# Editing an antibody against a bacterial HNH nuclease domain protein

The target was a bacterial HNH nuclease domain-containing protein: MAFSEETIQQVWEKATPVAGNDPAVWRQDQCKAWIGRRFYGNRNSEYGWEIDHIVPVSKGGTDNLSNLRPLQWDNNASRQNDRLVCKITASGTHNTEK

The starting antibody Fv, numbered sequentially along each chain: VH: QVQLQESGPGLVKPSETLSLTCTVSGGSVTAFRSVWGWIRQPPGKGLEWIGSINYSRYPSYNPSLKSRVTISVDTSKNQFSLKMNSMTAADTAVYYCARLSHLSSEGSPSYAVIVFDYWGQGTLVTVSS VL: QSALTQPPSVSGAPGQRVAISCTGSSASIGAENDVHWYQQLPRTAPKLLIYGNNKRPSGVPDRFSGSQSGTSASLVITGLQPEDEADYFCQSYDTSQRAFVFGTGTKVTVL

This is the structural model for those sequences.
Amino acid sequence: MAFSEETIQQVWEKATPVAGNDPAVWRQDQCKAWIGRRFYGNRNSEYGWEIDHIVPVSKGGTDNLSNLRPLQWDNNASRQNDRLVCKITASGTHNTEK
Amino acid sequence: QVQLQESGPGLVKPSETLSLTCTVSGGSVTAFRSVWGWIRQPPGKGLEWIGSINYSRYPSYNPSLKSRVTISVDTSKNQFSLKMNSMTAADTAVYYCARLSHLSSEGSPSYAVIVFDYWGQGTLVTVSS
Amino acid sequence: QSALTQPPSVSGAPGQRVAISCTGSSASIGAENDVHWYQQLPRTAPKLLIYGNNKRPSGVPDRFSGSQSGTSASLVITGLQPEDEADYFCQSYDTSQRAFVFGTGTKVTVL
Repeated sequence: MAFSEETIQQVWEKATPVAGNDPAVWRQDQCKAWIGRRFYGNRNSEYGWEIDHIVPVSKGGTDNLSNLRPLQWDNNASRQNDRLVCKITASGTHNTEK
Repeated sequence: QVQLQESGPGLVKPSETLSLTCTVSGGSVTAFRSVWGWIRQPPGKGLEWIGSINYSRYPSYNPSLKSRVTISVDTSKNQFSLKMNSMTAADTAVYYCARLSHLSSEGSPSYAVIVFDYWGQGTLVTVSS
Repeated sequence: QSALTQPPSVSGAPGQRVAISCTGSSASIGAENDVHWYQQLPRTAPKLLIYGNNKRPSGVPDRFSGSQSGTSASLVITGLQPEDEADYFCQSYDTSQRAFVFGTGTKVTVL
């Protein structure tokens, strides 16, 4: 399932801006991990991020923007029992494992 | 220093599966932030990224090849591997394994630059009957 | 798939300046993805030459420099030397394909 560029941008805009950083380029996910706008879908970057369904599709979650959040890819992959388990978070100007 | 060495057959018959292994020394394939890739180069031609696998064992593949490529890690041997199905003469190339590294960038956050900075010596794979 | 476009060859005499262009798309170089350059000497693996558009790794002479503007990037070699005769590849990331993409390659000949 591919999201439109419009949806990707809208989900990006839900991520947390950080003072002193260009919010078009850098934001943080719900786990406070750094994500970079240009690294969408890029699991080769520590700043790679993906669109997560807050309610999973397998449980009837939709693609409505209200059900979508931006997550750093390893935080997205680390969900347990559909709960977010924050594995990655910011450490100064880069990310680290918790 | 990280060193990489490819191993596998130099000759593959058409329609068969290529299987290559990259042995890593001087570092761990599961080191945090590590990413390990395969790149190929047909004789006299340019470079093509085949795919990579990150420290959490999630692969990424070139869309043009993904239907026939599998990359995996063997942590006990500190190796990562490439399987490519349905080989044809067009797949004749030198195959490189490489490490993708995060290098310093200006501004914040840092380490946003991703490069192929450690390469194996390459192994020629010829597809011929 | 889509490669970054480079001239197939450039040449220069020792001591001269050569430049190699690298043209991408709005999804690759135009998406503010960094451009990296690799030098490939005959029968060897590529070696990182320039990263992050304009930065030199340790050991790369300052006669190699890089720049990026719009959908294009450039590698410049000043004071050309015989050992610079090699193939040069640019590399970026294409956000629409979610793929690392290399340039078509440029052979530098030292006359």

All structures and changes in binding described here came from prediction, not experiment.

## Heavy CDR3 and the target's aromatic patch

The first candidate changed heavy Pro109 to Leu, light Lys55 to Gln and light Arg98 to Asn. The proline, in heavy CDR3, lay against target Trp26, Trp34, Tyr47 and Thr93. The lysine had no lasting target contact, and the arginine grazed target Tyr40 and Gly41.

Computed binding went up, and this became the parent sequence. Each new residue had the same neighbours as the old one. Leucine may have fitted the aromatic rings better, but the contacts did not show which edit helped.

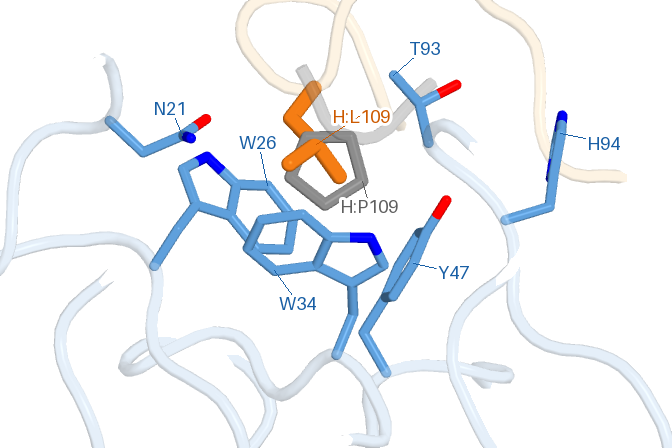
Heavy Pro109 (gray) to Leu (orange), with target residues including Trp26, Trp34 and Tyr47 in blue. Only one of the repeated predictions is pictured each time, with dashes for its possible hydrogen bonds; the text counts only contacts that most of the models share.

Next came heavy Leu100 to Asn, heavy Leu109 to Ile and light Asn98 to Thr. These sites had touched, respectively, target Asn44, the aromatic patch and, faintly, target Tyr40 and Gly41.

The modelled interaction got weaker, so the parent stayed. Isoleucine kept leucine's partners, but heavy Asn100 only brushed target Asn44, and heavy Ser52 lost its hydrogen bond to that residue. Looser packing there may have contributed.

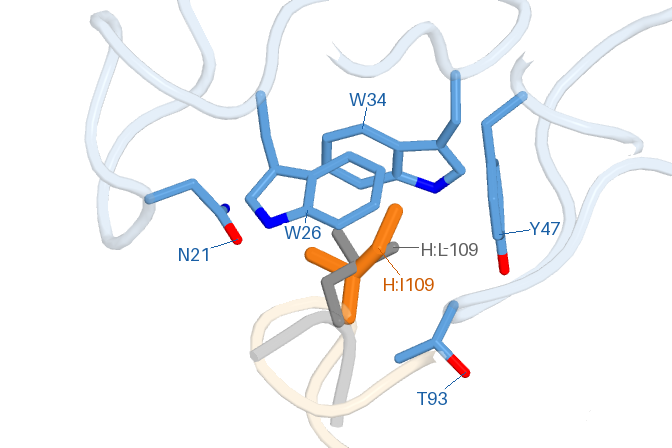
Heavy Leu109 to Ile, beside target Trp26, Trp34, Tyr47 and Thr93.

## Heavy CDR2 beside the target's helix

A single edit followed, heavy Ser56 to Arg. The serine had rested on target Trp73 and hydrogen-bonded to target Asp74 and Lys87.

Computed binding rose, and the edit joined the parent sequence. Arginine lay along target Trp73 and Asp74 and formed salt bridges with Asp74 and Glu97. Its long, positive side chain probably suited the site by reaching both acids, outweighing a few contacts lost in heavy CDR3.

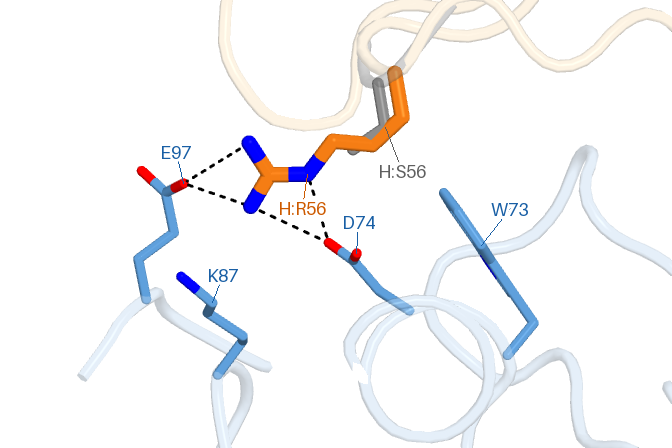
Heavy Ser56 to Arg, among target Trp73, Asp74, Lys87 and Glu97.

## The side chain facing target Trp26 and Trp34

Another lone edit, heavy Leu109 to Gly, removed the side chain that met target Trp26, Trp34, Tyr47 and Thr93.

Computed binding went down, and leucine was retained. Glycine made no lasting contact, and nearby heavy Ala112 lost its hold on target Trp26 and Arg38. The patch seemed to need a nonpolar side chain to cover it, and glycine may also have loosened the loop.

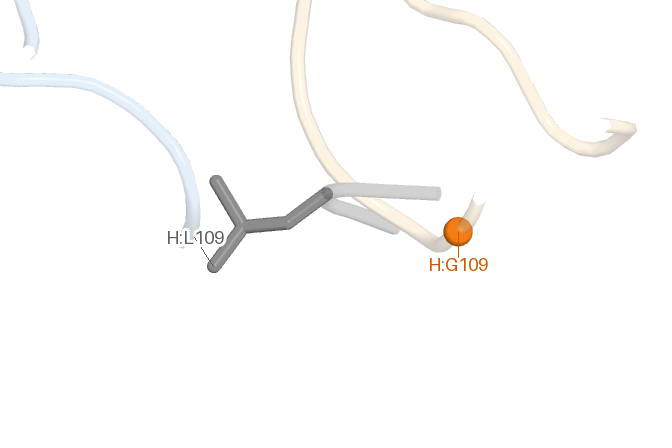
Heavy Leu109 to Gly, with the earlier binder laid onto the new pose and no target residue near enough to draw.

## Around target Arg43 and Trp73

One candidate combined heavy Asn54 to Arg, heavy Ser108 to Pro and light Asn98 to Gly. Heavy Asn54 had hydrogen-bonded to the backbone of target Arg43 and leaned on Trp73, while the other two sites only skimmed the target.

The modelled interaction became far weaker, and the edits were dropped. No reliable pose emerged, so new contacts could not be read. Arginine may have been too large for the site, though the proline or glycine could equally have disturbed a loop.

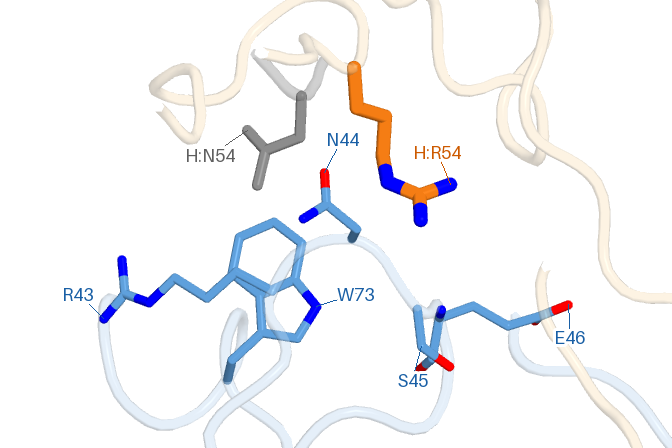
Heavy Asn54 to Arg, near target Arg43, Glu46 and Trp73.

The next changed heavy Asn54 to Tyr, light Asn98 to Tyr and light Phe100 to Pro. Both asparagines started from the contacts just described, and the phenylalanine had sat against target Asn44.

Computed binding fell sharply, again without a trustworthy pose, and the parent stood. Both bulky replacements for heavy Asn54 were consistent with a tight site suited to a small polar residue. Neither was tested alone, however, and this candidate also gave up an aromatic contact.

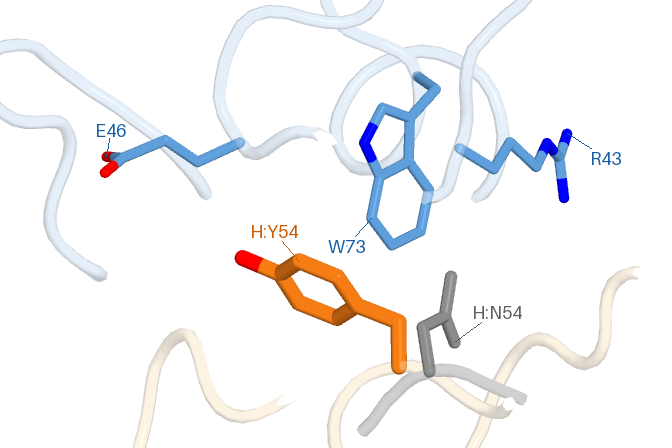
Heavy Asn54 to Tyr, near target Arg43, Glu46 and Trp73.

## The target loop from Tyr40 to Tyr47

Heavy His102 to Glu, heavy Ser104 to Thr and light Tyr93 to Pro were tried together. The histidine had touched target Ser45 and Glu46, hydrogen-bonding to the latter's backbone. The serine had grazed target Thr93 and His94, and the tyrosine had lain against target Asn42.

The modelled interaction got stronger, and all three edits entered the parent sequence. Heavy Glu102 kept the backbone bond, added a hydrogen bond to target Ser45 and touched Tyr47, despite the like charge of nearby Glu46. Heavy Thr104 settled against target Tyr47 and His94. Light Pro93 made no lasting contact, but light Asn98 gained a hydrogen bond to the backbone of target Tyr40. A closer fit along this loop was the likely benefit, though no edit could be credited individually.

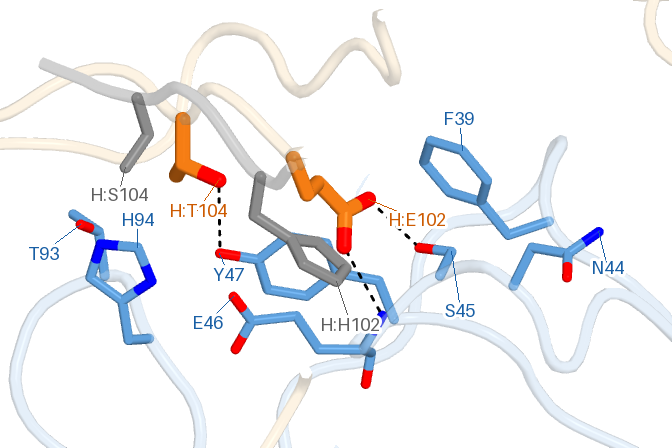
Heavy His102 to Glu and Ser104 to Thr, with target Ser45, Glu46, Tyr47 and His94.

## Heavy CDR1 and its neighbouring loops

The following candidate carried heavy Arg33 to Gly, Val35 to Arg and Tyr55 to Ser. Heavy Arg33 had made a salt bridge with target Glu46 and hydrogen bonds to His94 and the Asn95 backbone. The valine had touched target Asn44, and the tyrosine had covered target Trp73 while hydrogen-bonding to Asp74.

Computed binding dropped steeply, and nothing was kept. The glycine and serine both fell out of contact. Heavy Arg35 hydrogen-bonded to the backbone of target Asn44, but that apparently could not offset the loss of two large, well-connected side chains.

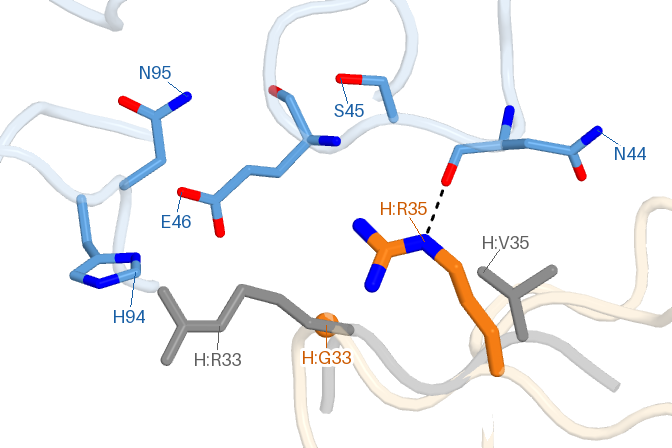
Heavy Arg33 to Gly and Val35 to Arg, facing target Asn44, Glu46, His94 and Asn95.

Then came heavy Arg33 to Glu, Arg56 to Asp and Leu109 to Val. The first arginine had paired with target Glu46, the second with target Asp74 and Glu97, and the leucine had covered the aromatic patch.

The modelled interaction weakened greatly, leaving the parent in place. No dependable pose was found. Acids now occupied sites that had faced target acids, so repulsion was a plausible cause, although the shorter valine may have added to it.

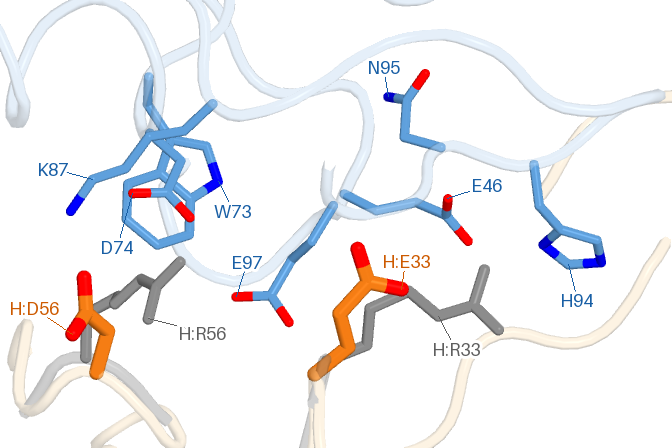
Heavy Arg33 to Glu and Arg56 to Asp, laid onto the earlier pose beside target Glu46, Asp74 and Glu97.

Heavy Phe32 to Tyr, Val35 to Thr and Leu109 to Pro made up the next candidate. The phenylalanine had lain across target Ile88, Asn95, Thr96 and Glu97, the valine against target Asn44, and the leucine on the aromatic patch.

Computed binding went down a long way, and the set was discarded. Heavy Tyr32 left target Ile88 and hydrogen-bonded to the Asn95 backbone, a bond that heavy Arg33 lost. Threonine scarcely reached target Asn44, while proline kept leucine's partners. Added hydroxyls may have spoiled nonpolar packing, and the return to proline may also have cost something.

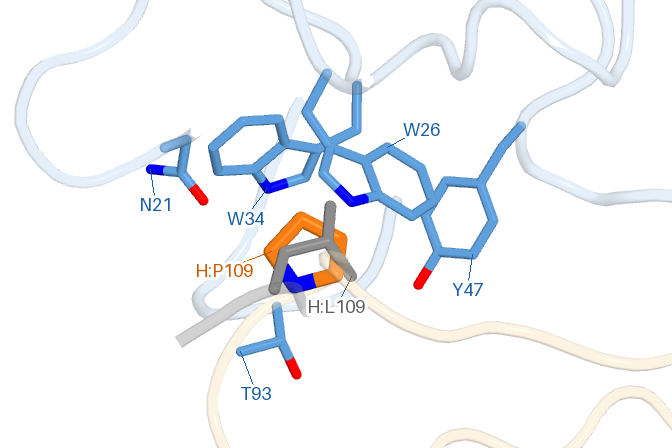
Heavy Leu109 to Pro, against target Trp26, Trp34, Tyr47 and Thr93.

## Beside target Asn44

Heavy Ser60 to Thr altered a CDR2 residue that had only brushed target Asn44.

Computed binding held about level, and the parent was unchanged. Threonine was just as peripheral, so its extra methyl probably had little to meet. Heavy Ser52 lost its hydrogen bond to target Asn44 at no evident cost.

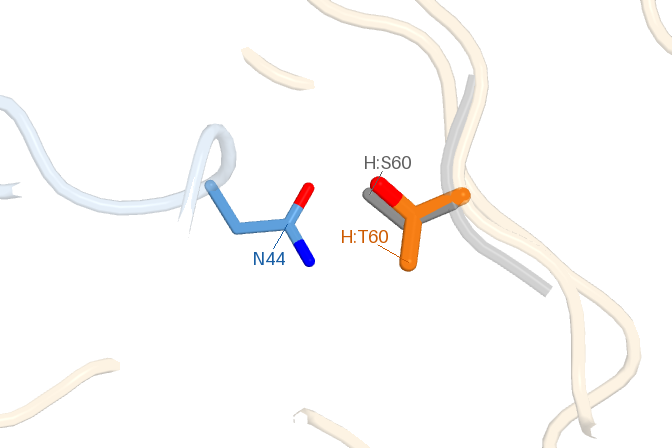
Heavy Ser60 to Thr, next to target Asn44.

## Heavy CDR3 near target Tyr47 and Thr93

A further candidate made the heavy edits Thr104 to Asn, Gly107 to Tyr and Ala112 to Val. The threonine had touched target Tyr47 and His94, and the glycine had grazed target Thr93. The alanine had nestled against target Trp26, Phe39 and Tyr47, with a backbone hydrogen bond to Arg38.

The modelled interaction stayed much the same, so the parent remained. Asparagine hydrogen-bonded to target Tyr47, Thr93 and His94, valine kept alanine's contacts, and tyrosine stayed peripheral. The new hydrogen bonds may merely have repaid the lost packing and the cost of shedding water.

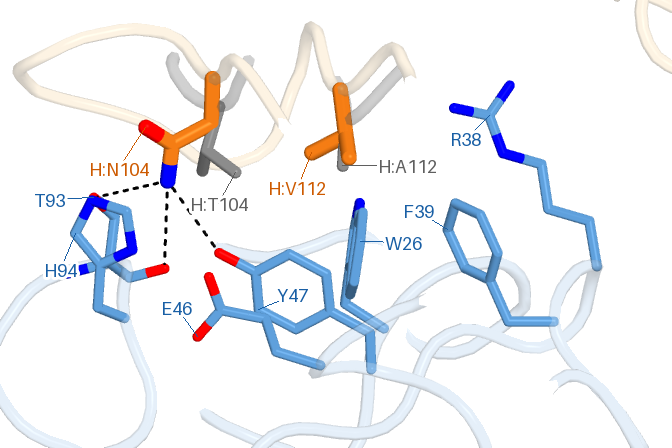
Heavy Ala112 to Val and Thr104 to Asn, with target Trp26, Phe39, Tyr47, Thr93 and His94.

Heavy Gly107 to His was tried alone, at the site that had skimmed target Thr93.

There was no clear change in computed binding, and glycine stayed. Histidine hardly met the target either, suggesting that it pointed toward solvent.

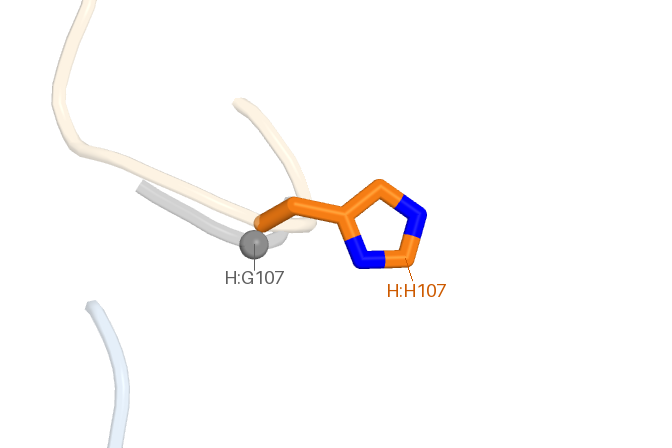
Heavy Gly107 to His, with no target residue near enough to draw.

Heavy Gly107 to Tyr was also tried singly, starting from that same faint contact.

Computed binding again held steady, and the edit was not adopted. The ring only grazed target Thr93. The salt bridge between light Asp34 and target Arg38 disappeared, suggesting that it was not essential.

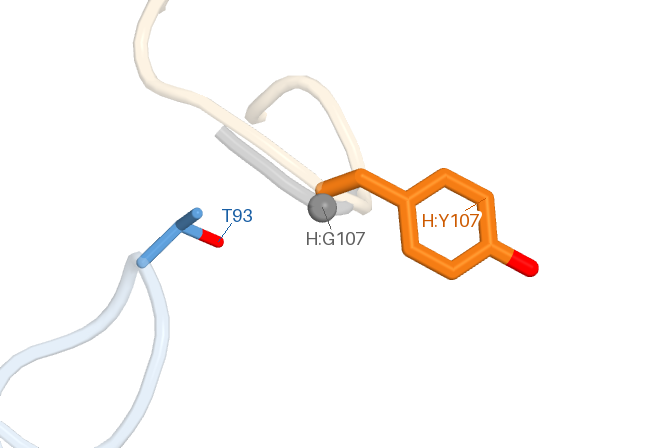
Heavy Gly107 to Tyr, beside target Thr93.

Another candidate combined heavy Glu102 to His, Leu109 to Pro and Ala112 to Asp. The glutamate had hydrogen-bonded to target Ser45 and the Glu46 backbone, while the leucine and alanine had both met target Trp26 and Tyr47.

The modelled interaction got much weaker, and the parent was kept. Histidine made only glancing contacts, and proline stayed on the patch. Aspartate abandoned target Trp26 and Phe39 and took over the glutamate's hydrogen bonds, close to negatively charged Glu46. A charge at this nonpolar site may have displaced the loop, though the two reversions shared the suspicion.

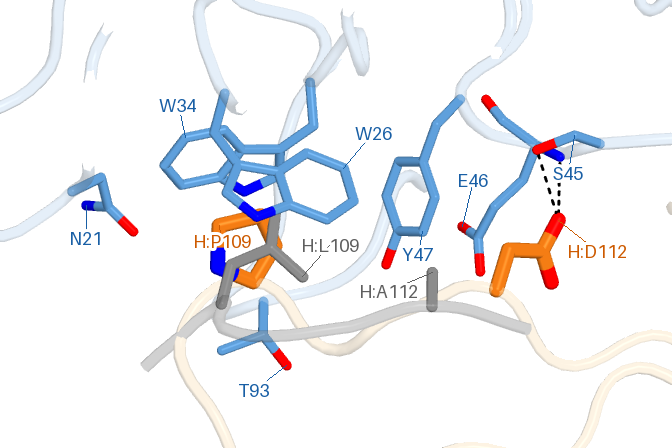
Heavy Leu109 to Pro and Ala112 to Asp, among target Trp26, Trp34, Ser45, Glu46 and Tyr47.

## What this target wanted

The best design carried heavy Arg56, Glu102, Thr104 and Leu109 with light Gln55, Pro93 and Asn98. Its computed binding was far above the start's, and its interface was predicted with confidence.

Its sequence: VH: QVQLQESGPGLVKPSETLSLTCTVSGGSVTAFRSVWGWIRQPPGKGLEWIGSINYRRYPSYNPSLKSRVTISVDTSKNQFSLKMNSMTAADTAVYYCARLSELTSEGSLSYAVIVFDYWGQGTLVTVSS VL: QSALTQPPSVSGAPGQRVAISCTGSSASIGAENDVHWYQQLPRTAPKLLIYGNNQRPSGVPDRFSGSQSGTSASLVITGLQPEDEADYFCQSPDTSQNAFVFGTGTKVTVL

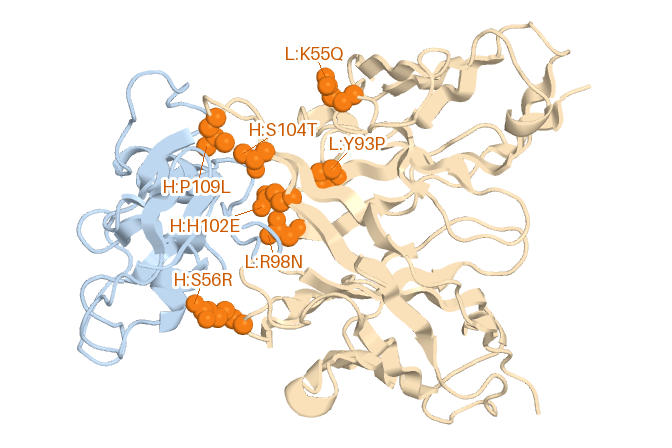
The final complex, with the target pale blue, the binder pale orange and side chains that differ from the start as orange spheres.

The predictions most clearly favored arginine at heavy 56, reaching target Asp74 and Glu97, and a nonpolar side chain at heavy 109, with leucine the best seen, covering target Trp26, Trp34 and Tyr47.

Less directly, since the evidence came from combined edits, they favored keeping heavy Arg33 opposite target Glu46, Phe32 against target Ile88, and compact Asn54 and aromatic Tyr55 beside target Trp73. Along the target's Asn44 to Tyr47 loop, they leaned toward nonpolar residues at heavy 35 and 100 and light 100, glutamate at heavy 102, threonine or asparagine at heavy 104, and alanine or valine at heavy 112.

They argued against glycine at heavy 109 and, more tentatively, acids at heavy 33, 56 or 112 and bulk at heavy 54. Edits at heavy 60 and 107, on the fringe of the interface, offered no predicted gain.